# Nanobody variants against a MarR family regulator

The target is a MarR family transcriptional regulator from Nocardiaceae.

Target sequence: MRVTLQSTGDAPAPEVWERYMDPTVWKTWAPQIMGVEYRGERLDSDTSGRVLGPFGVPIDFEVHSVDEHSWTWAWSAWFQNRAIGVDLTHGVVSRPSGTRAWITIDGPLPLVLPYLPIAKFALGRLCAQ

Starting nanobody, numbered sequentially: QVQLQESGGGLVQAGGSLRLSCAVSGIISRFKFWYWYRQAPGKQRELVAIITRYGGTGYADSAKGRFTISRDNTKNTVYLQMDNLKPEDTAVYYCNARRGKRDYWGQGTQVTVSS

Predicted starting complex, target first:
């Protein structure tokens, strides 16, 4: 199952991009994230980490690409086994007054469907001032 | 502890150019975001341009293609190059730097564009 969601908001696009690139602030806009374990100040291609979900549930991840020119990045996240996981791609686009952010989520239907409302809400907070 | 000082404002004819400077004292490496704002009389302050620590830039539609934000880390200075100026660009221009929830503002520099 592959779904693309988008949201808009008033935050300037460079700020929104930095909110993606700094895992230490993910919990401030993504309500499903309780914490992040990541080595480095900034997301980079071919790196790995761990998101702590509700109740501390560990979600491992691998960053595949970060493109600073197009403001796109891609990663995979999974619980315990890579089969229990999704592939994600993100982008940030400037608007006349703020930002549009999009996410493409690709994975098993039982994982993707329940996540869509959460992802949509988080995307809106990401773009908010 | 951190102080921002704008300079380079003044009076210029329409179609002219100005370069604004924002000298940053203190610890510039603490900031991730630098902004130029402007405020015309009777109007709300508006974002003109933003630059990030990593070189990402953004512009208001009214500034795109005419204004360029840049920074010189060796001089602890942020610039706004303003080209093809219009009377509508007349405003007080403010430099702003942000770290977490803390905002730091300069006193502003007047830009006046005569027709």
């Amino acid at each position: 199952m592959r779904v693309t969601l988008q949201s808009t908001g008033d935050a300037p696009a460079p700020e929104v991009w930095e909110r993606y690139m700094d895992p230490t602030v993910w919990k401030t806009w993504a309500p499903q994230i309780m914490g992040v374990e990541y080595r480095g100040e900034r997301l980079d291609s071919d790196t790995s980490g761990r998101v702590l979900g509700p109740f501390g549930v560990p979600i491992d991840f691998e960053v595949h690409s970060v493109d600073e020119h197009s403001w796109t990045w891609a990663w995979s996240a999974w619980f315990q086994n890579r089969a229990i996981g999704v592939d994600l791609t993100h982008g940030v686009v400037s608007r006349p007054s703020g930002t549009r952010a999009w996410i493409t989520i690709d994975g098993p239907l039982p994982l993707v469907l329940p996540y869509l409302p959460i992802a949509k809400f988080a995307l809106g907070r990401l773009c908010a001032q | 502890q951190v102080q921002l000082q704008e300079s380079g404002g003044g009076l210029v004819q329409a179609g002219g150019s100005l370069r604004l400077s924002c000298a940053v004292s203190g610890i510039i490496s603490r900031f991730k975001f630098w902004y130029w704002y402007r405020q015309a009389p009777g109007k709300q302050r508006e974002l003109v341009a933003i630059i990030t620590r990593y070189g990402g830039t953004g512009y208001a539609d009214s500034a795109k293609g005419r204004f360029t934000i840049s920074r010189d880390n060796t001089k602890n200075t942020v610039y706004l190059q303003m080209d093809n100026l219009k009377p509508e660009d007349t405003a007080v221009y403010y430099c702003n730097a942000r770290r977490g929830k803390r905002d730091y503002w300069g006193q502003g520099t007047q830009v006046t564009v005569s027709s």

All structures and binding changes described here are computed predictions, not experimental observations.

## Phe33→Tyr/Tyr54→His

Problem: How does Phe33→Tyr/Tyr54→His affect the bound state?

Solution: It is predicted to be greatly destabilised. In the starting design, Phe33 in CDR1 rests against target Glu15 and Glu18, and Tyr54 in CDR2 against target Glu18 and Arg42. The variant has no reliable pose to show which replacement matters. The starting design remains the template, the best so far.

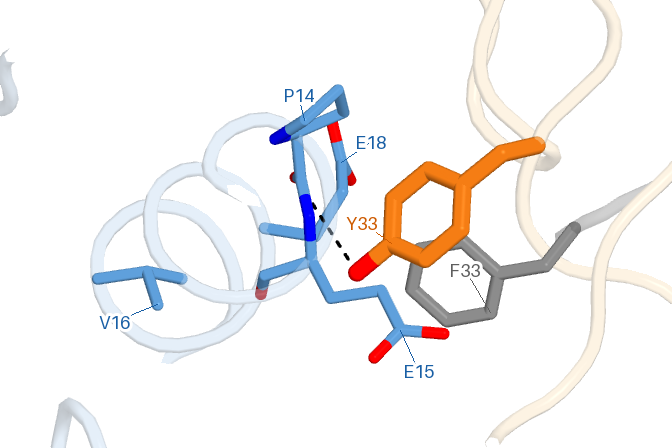
Phe33→Tyr near target Glu15 and Glu18, with the old side chain gray, the new one orange and target residues blue. These views use one predicted model apiece and draw its polar contacts as dashes; the description keeps to bonds found in a majority of the models.

## Tyr35→Lys/Ile50→Trp

Problem: Is the Tyr35→Lys/Ile50→Trp variant a stronger binder?

Solution: No, it is predicted to be far weaker. The template's Tyr35 hydrogen-bonds to target Glu15, while Ile50 lies against target Pro12, Pro14 and Glu15. Tryptophan may be too bulky here, though the variant cannot be placed with confidence.

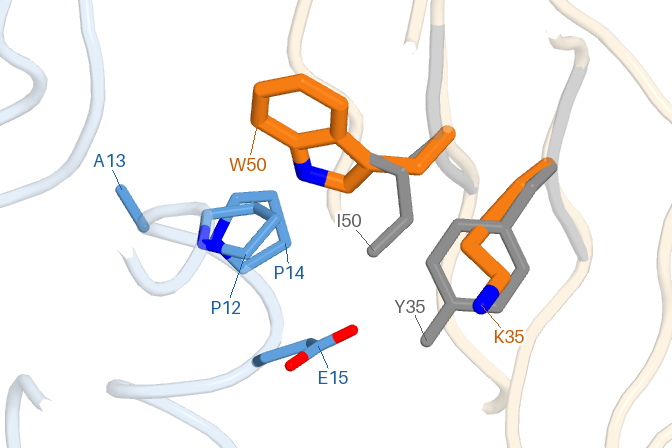
Tyr35→Lys/Ile50→Trp overlaid on the template's pose, near target Pro12, Pro14 and Glu15.

## Gly56→Asn/Gly58→Asp

Problem: Is Gly56→Asn/Gly58→Asp expected to enhance or reduce affinity?

Solution: It is expected to enhance it. Both CDR2 glycines only graze target Pro14. Asn56 now hydrogen-bonds to target Glu68 and Trp71 and leans on that tryptophan, while Asp58 meets target Pro14 and hydrogen-bonds to target Ser94. Short polar side chains seem to fill unused space. This variant becomes the template.

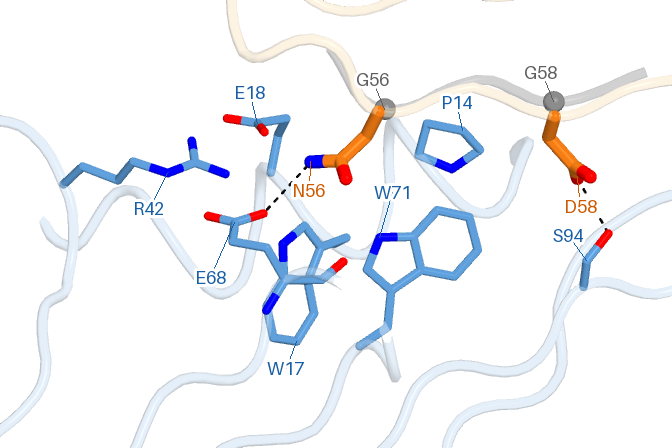
Gly56→Asn/Gly58→Asp with target Pro14, Glu68, Trp71 and Ser94.

## Ile50→Val/Asn56→Arg/Arg98→Asn

Problem: If the template acquires Ile50→Val/Asn56→Arg/Arg98→Asn, which way does binding move?

Solution: Sharply downward, the model predicts. No dependable pose emerges, but the replacements remove the CDR3 charge paired with target Glu15, shorten the side chain against the target prolines and put Asn56's hydrogen bonds at risk. Any of these could contribute.

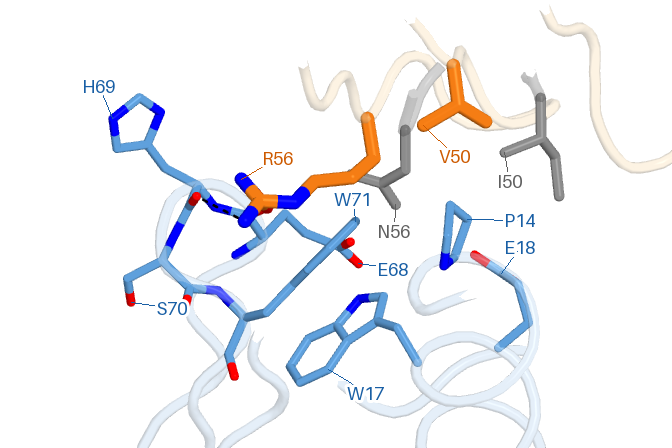
Ile50→Val/Asn56→Arg with target Pro14, Glu68 and Trp71.

## Lys32→Ser/Phe33→Tyr

Problem: How does Lys32→Ser/Phe33→Tyr change engagement with the target?

Solution: It greatly weakens predicted engagement. Lys32 forms a salt bridge with target Asp22, whereas the short, neutral Ser32 finds no lasting partner. Tyr33 still meets target Glu15 and Glu18. The lost charge pair is a plausible cause, though tyrosine may share the blame.

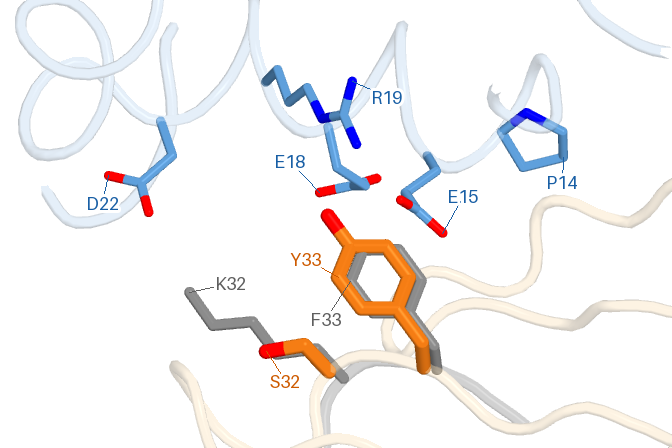
Lys32→Ser/Phe33→Tyr with target Glu15, Glu18 and Asp22.

## Lys32→Gln/Tyr54→Arg

Problem: What does Lys32→Gln/Tyr54→Arg do to the bound state?

Solution: The modelled complex is much less stable. Gln32 lacks the charge to pair with target Asp22, and Arg54 may repel target Arg42. Both explanations are tentative because the pose is uncertain.

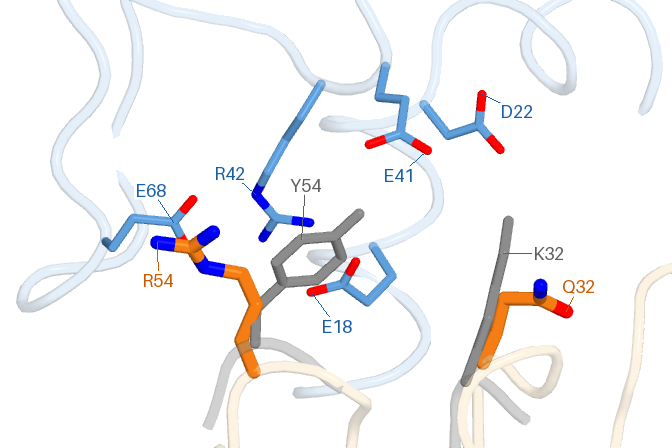
Lys32→Gln/Tyr54→Arg with target Glu18, Asp22 and Arg42.

## Thr52→Ser/Thr57→Ile

Problem: Does Thr52→Ser/Thr57→Ile make a stronger binder?

Solution: Yes, it is predicted to be stronger. Thr52 sits against target Pro14 and Glu18, while Ser52 only brushes that glutamate. Ile57, like Thr57, hardly reaches target Pro14 and Trp71. The binder's Phe33 gains contact with target Pro14, perhaps because the smaller serine lets it settle closer. Both replacements enter the template.

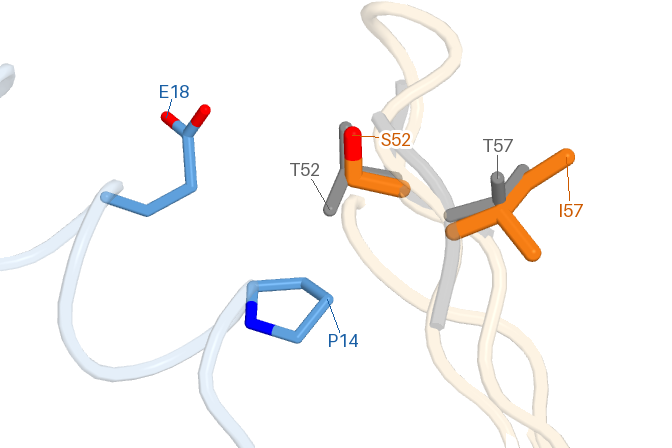
Thr52→Ser/Thr57→Ile with target Pro14 and Glu18.

## Ile50→Met/Asn56→Val

Problem: Should Ile50→Met/Asn56→Val raise or lower affinity?

Solution: It is expected to lower it greatly. Valine's side chain cannot reproduce Asn56's hydrogen bonds to target Glu68 and Trp71, and flexible methionine may fit the target prolines less well than Ile50. There is no trustworthy pose to confirm either idea.

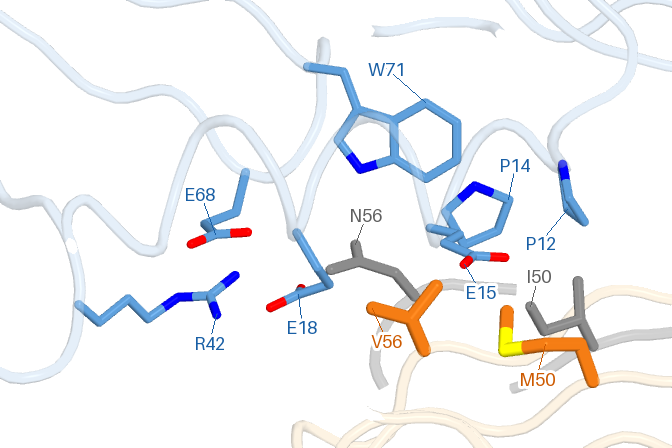
Ile50→Met/Asn56→Val with target Pro12, Pro14, Glu68 and Trp71.

## Phe33→Gln/Tyr54→Glu

Problem: Where does binding go if the template takes on Phe33→Gln/Tyr54→Glu?

Solution: Far downward, according to the prediction, and no clear pose forms. The aromatic rings that lie along the target helix around Glu18 are gone, and Glu54 may be repelled by that glutamate despite the nearby target Arg42.

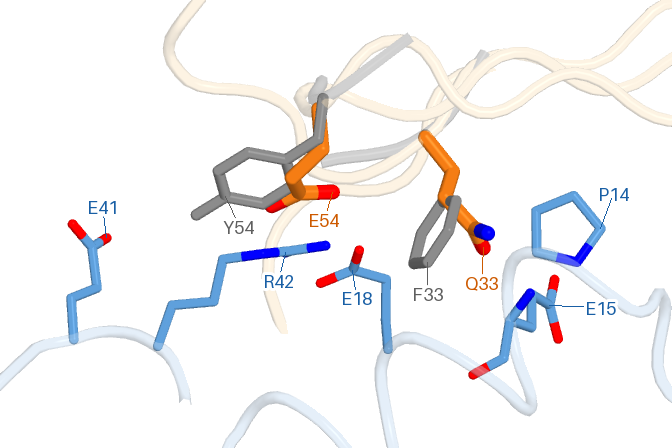
Phe33→Gln/Tyr54→Glu overlaid on the template's pose, near target Glu15, Glu18 and Arg42.

## Phe33→Thr/Asn56→Trp

Problem: How does the bound state respond to Phe33→Thr/Asn56→Trp?

Solution: It is computed to be strongly destabilised. Threonine probably covers target Pro14, Glu15 and Glu18 less fully than Phe33, and tryptophan may crowd the spot where Asn56 hydrogen-bonds. The variant's own contacts remain unresolved.

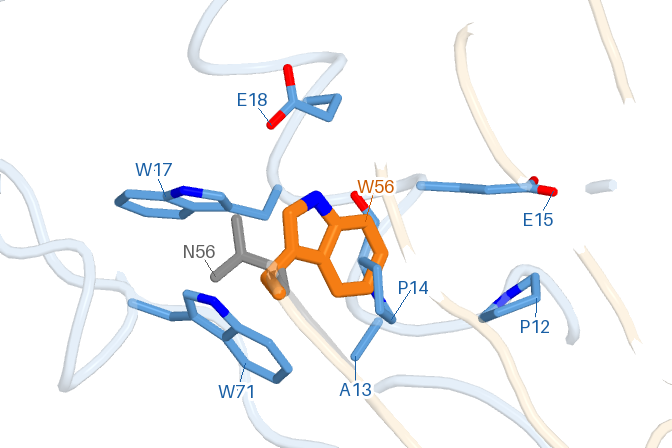
Asn56→Trp overlaid on the template's pose, near target Pro14, Trp17 and Trp71.

## Phe33→Tyr/Arg53→Lys

Problem: Does the Phe33→Tyr/Arg53→Lys variant bind more tightly?

Solution: No, its predicted binding is weaker. Tyr33 stays against target Glu15 and Glu18 but loses target Pro14, while neither Arg53 nor Lys53 holds a steady contact. The added hydroxyl may therefore shift the ring unfavourably.

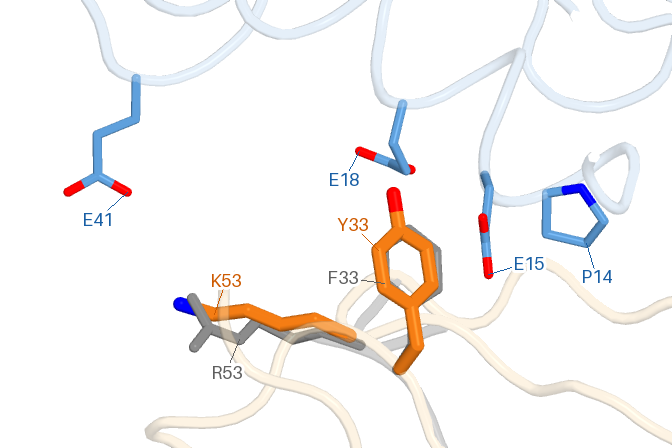
Phe33→Tyr/Arg53→Lys with target Pro14, Glu15 and Glu18.

## Arg53→Lys/Ile57→Val/Arg102→Asp

Problem: Is Arg53→Lys/Ile57→Val/Arg102→Asp likely to enhance or reduce affinity?

Solution: It is expected to enhance it. Binder positions 53 and 102 have no persistent contact before or after, and position 57 still only skims target Pro14 and Trp71, so the contacts do not explain the gain. All three replacements join the template. Lys53's presence here points further to Tyr33 as the previous variant's liability.

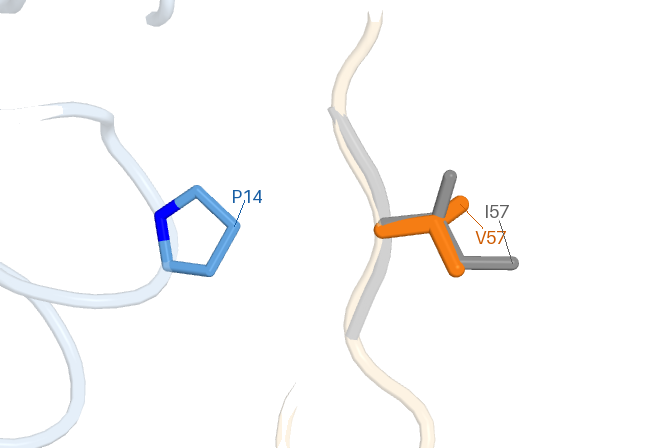
Ile57→Val beside target Pro14.

## Tyr54→Arg/Val57→Glu

Problem: With Tyr54→Arg/Val57→Glu in the template, which way would binding shift?

Solution: Steeply downward in the model. Arg54 loses the tyrosine's contact with target Glu18 and lies against target Arg42, where like charges probably repel. Glu57 stays marginal, but neighbouring Asn56 loses its hydrogen bonds to target Glu68 and Trp71, suggesting that the disturbance spreads along CDR2.

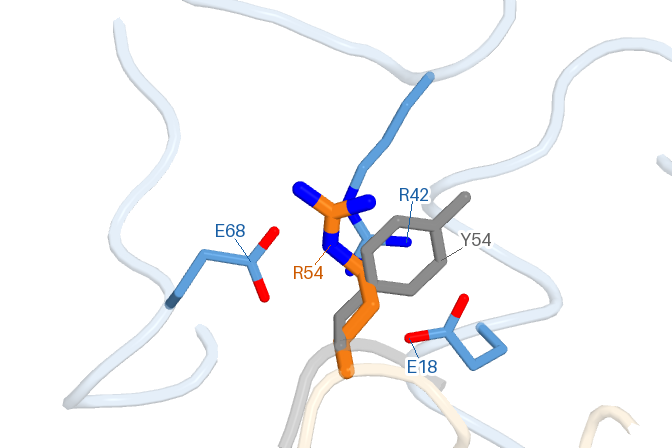
Tyr54→Arg with target Glu18, Arg42 and Glu68.

## Ser52→Tyr/Tyr54→Glu

Problem: What does Ser52→Tyr/Tyr54→Glu do to engagement?

Solution: Modelled engagement becomes far weaker, with no convincing pose. Tyrosine may not fit where Ser52 grazes target Pro14 and Glu18, and Glu54 again trades a ring for a negative charge near target Glu18.

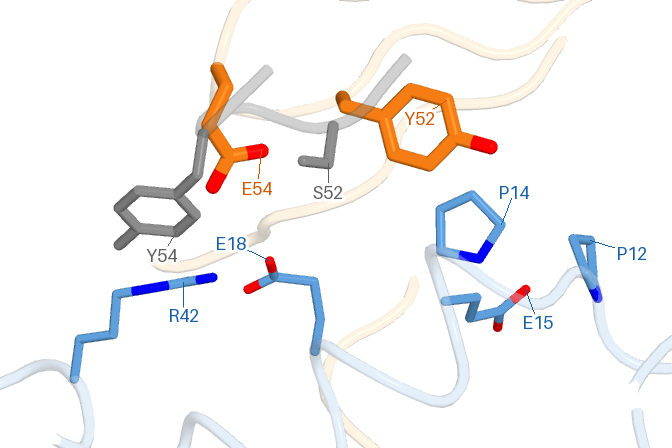
Ser52→Tyr/Tyr54→Glu with target Pro14, Glu18 and Arg42.

## Asn56→Met/Asp58→Ile

Problem: What is the impact of Asn56→Met/Asp58→Ile on the bound state?

Solution: Severe destabilisation is predicted. The variant's placement is uncertain, but these nonpolar side chains presumably forfeit the hydrogen bonds to target Glu68, Trp71 and Ser94.

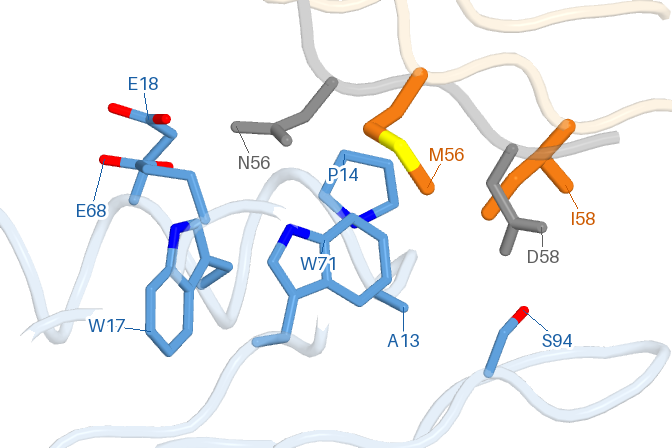
Asn56→Met/Asp58→Ile with target Glu68, Trp71 and Ser94.

## Phe33→Val/Ile50→Thr/Asp58→Ser

Problem: How would Phe33→Val/Ile50→Thr/Asp58→Ser alter engagement?

Solution: It weakens computed engagement greatly. Val33 loses target Pro14, Thr50 loses target Glu15, and Ser58 lacks the hydrogen bond to target Ser94. Asn56 also lets go of target Glu68. The binder's Tyr35, Ser52 and Asn56 gain packing with target Pro12, Glu18 and Pro14 respectively, apparently too little to compensate.

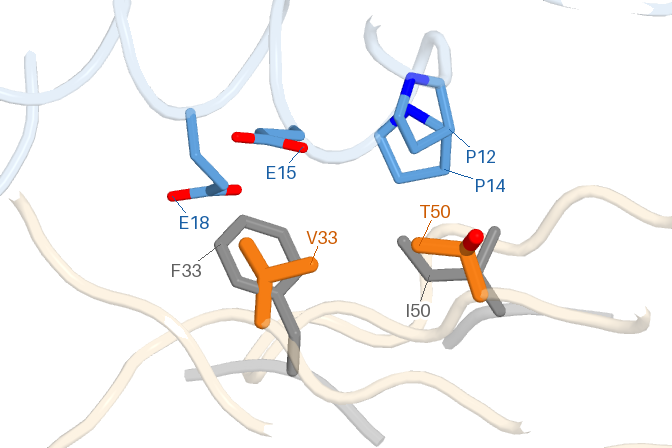
Phe33→Val/Ile50→Thr with target Pro12, Pro14, Glu15 and Glu18.

## What this target wants from a binder

The best design carries Thr52→Ser/Arg53→Lys/Gly56→Asn/Thr57→Val/Gly58→Asp/Arg102→Asp. It has a confidently modelled interface and is predicted to bind far better than the starting nanobody.

Final sequence: QVQLQESGGGLVQAGGSLRLSCAVSGIISRFKFWYWYRQAPGKQRELVAIISKYGNVDYADSAKGRFTISRDNTKNTVYLQMDNLKPEDTAVYYCNARRGKDDYWGQGTQVTVSS

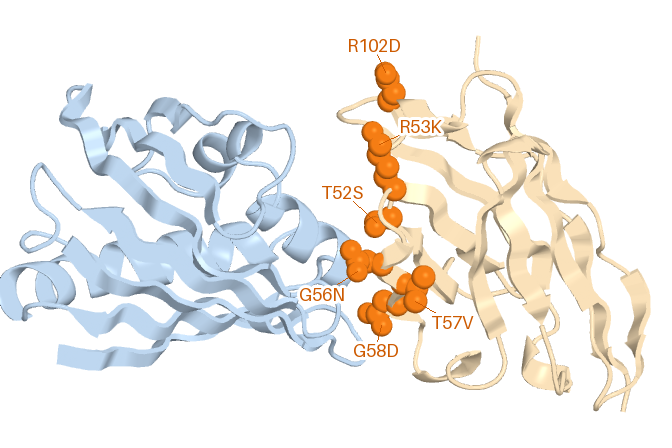
The final complex, with the target pale blue, the binder pale orange and side chains that differ from the start as orange spheres.

The predictions favor aromatic and aliphatic cover over the target's Pro12 to Glu18 stretch, supplied by the binder's Phe33, Tyr54, Leu47 and Ile50. They also favor keeping partners for the target's acids: binder Lys32 for Asp22, and binder Arg98 and Tyr35 for Glu15. In CDR2, they prefer the short polar pair Asn56 and Asp58, which hydrogen-bond to target Glu68, Trp71 and Ser94, alongside a small residue at 52.

Because the replacements come in groups, advice on single binder positions is inferred. The predictions argue against removing the positive charges at 32 and 98, exchanging Phe33 even for tyrosine, adding bulk at 50 or 52, shrinking Ile50, placing either charge at 54, or putting large or nonpolar side chains at 56 and 58.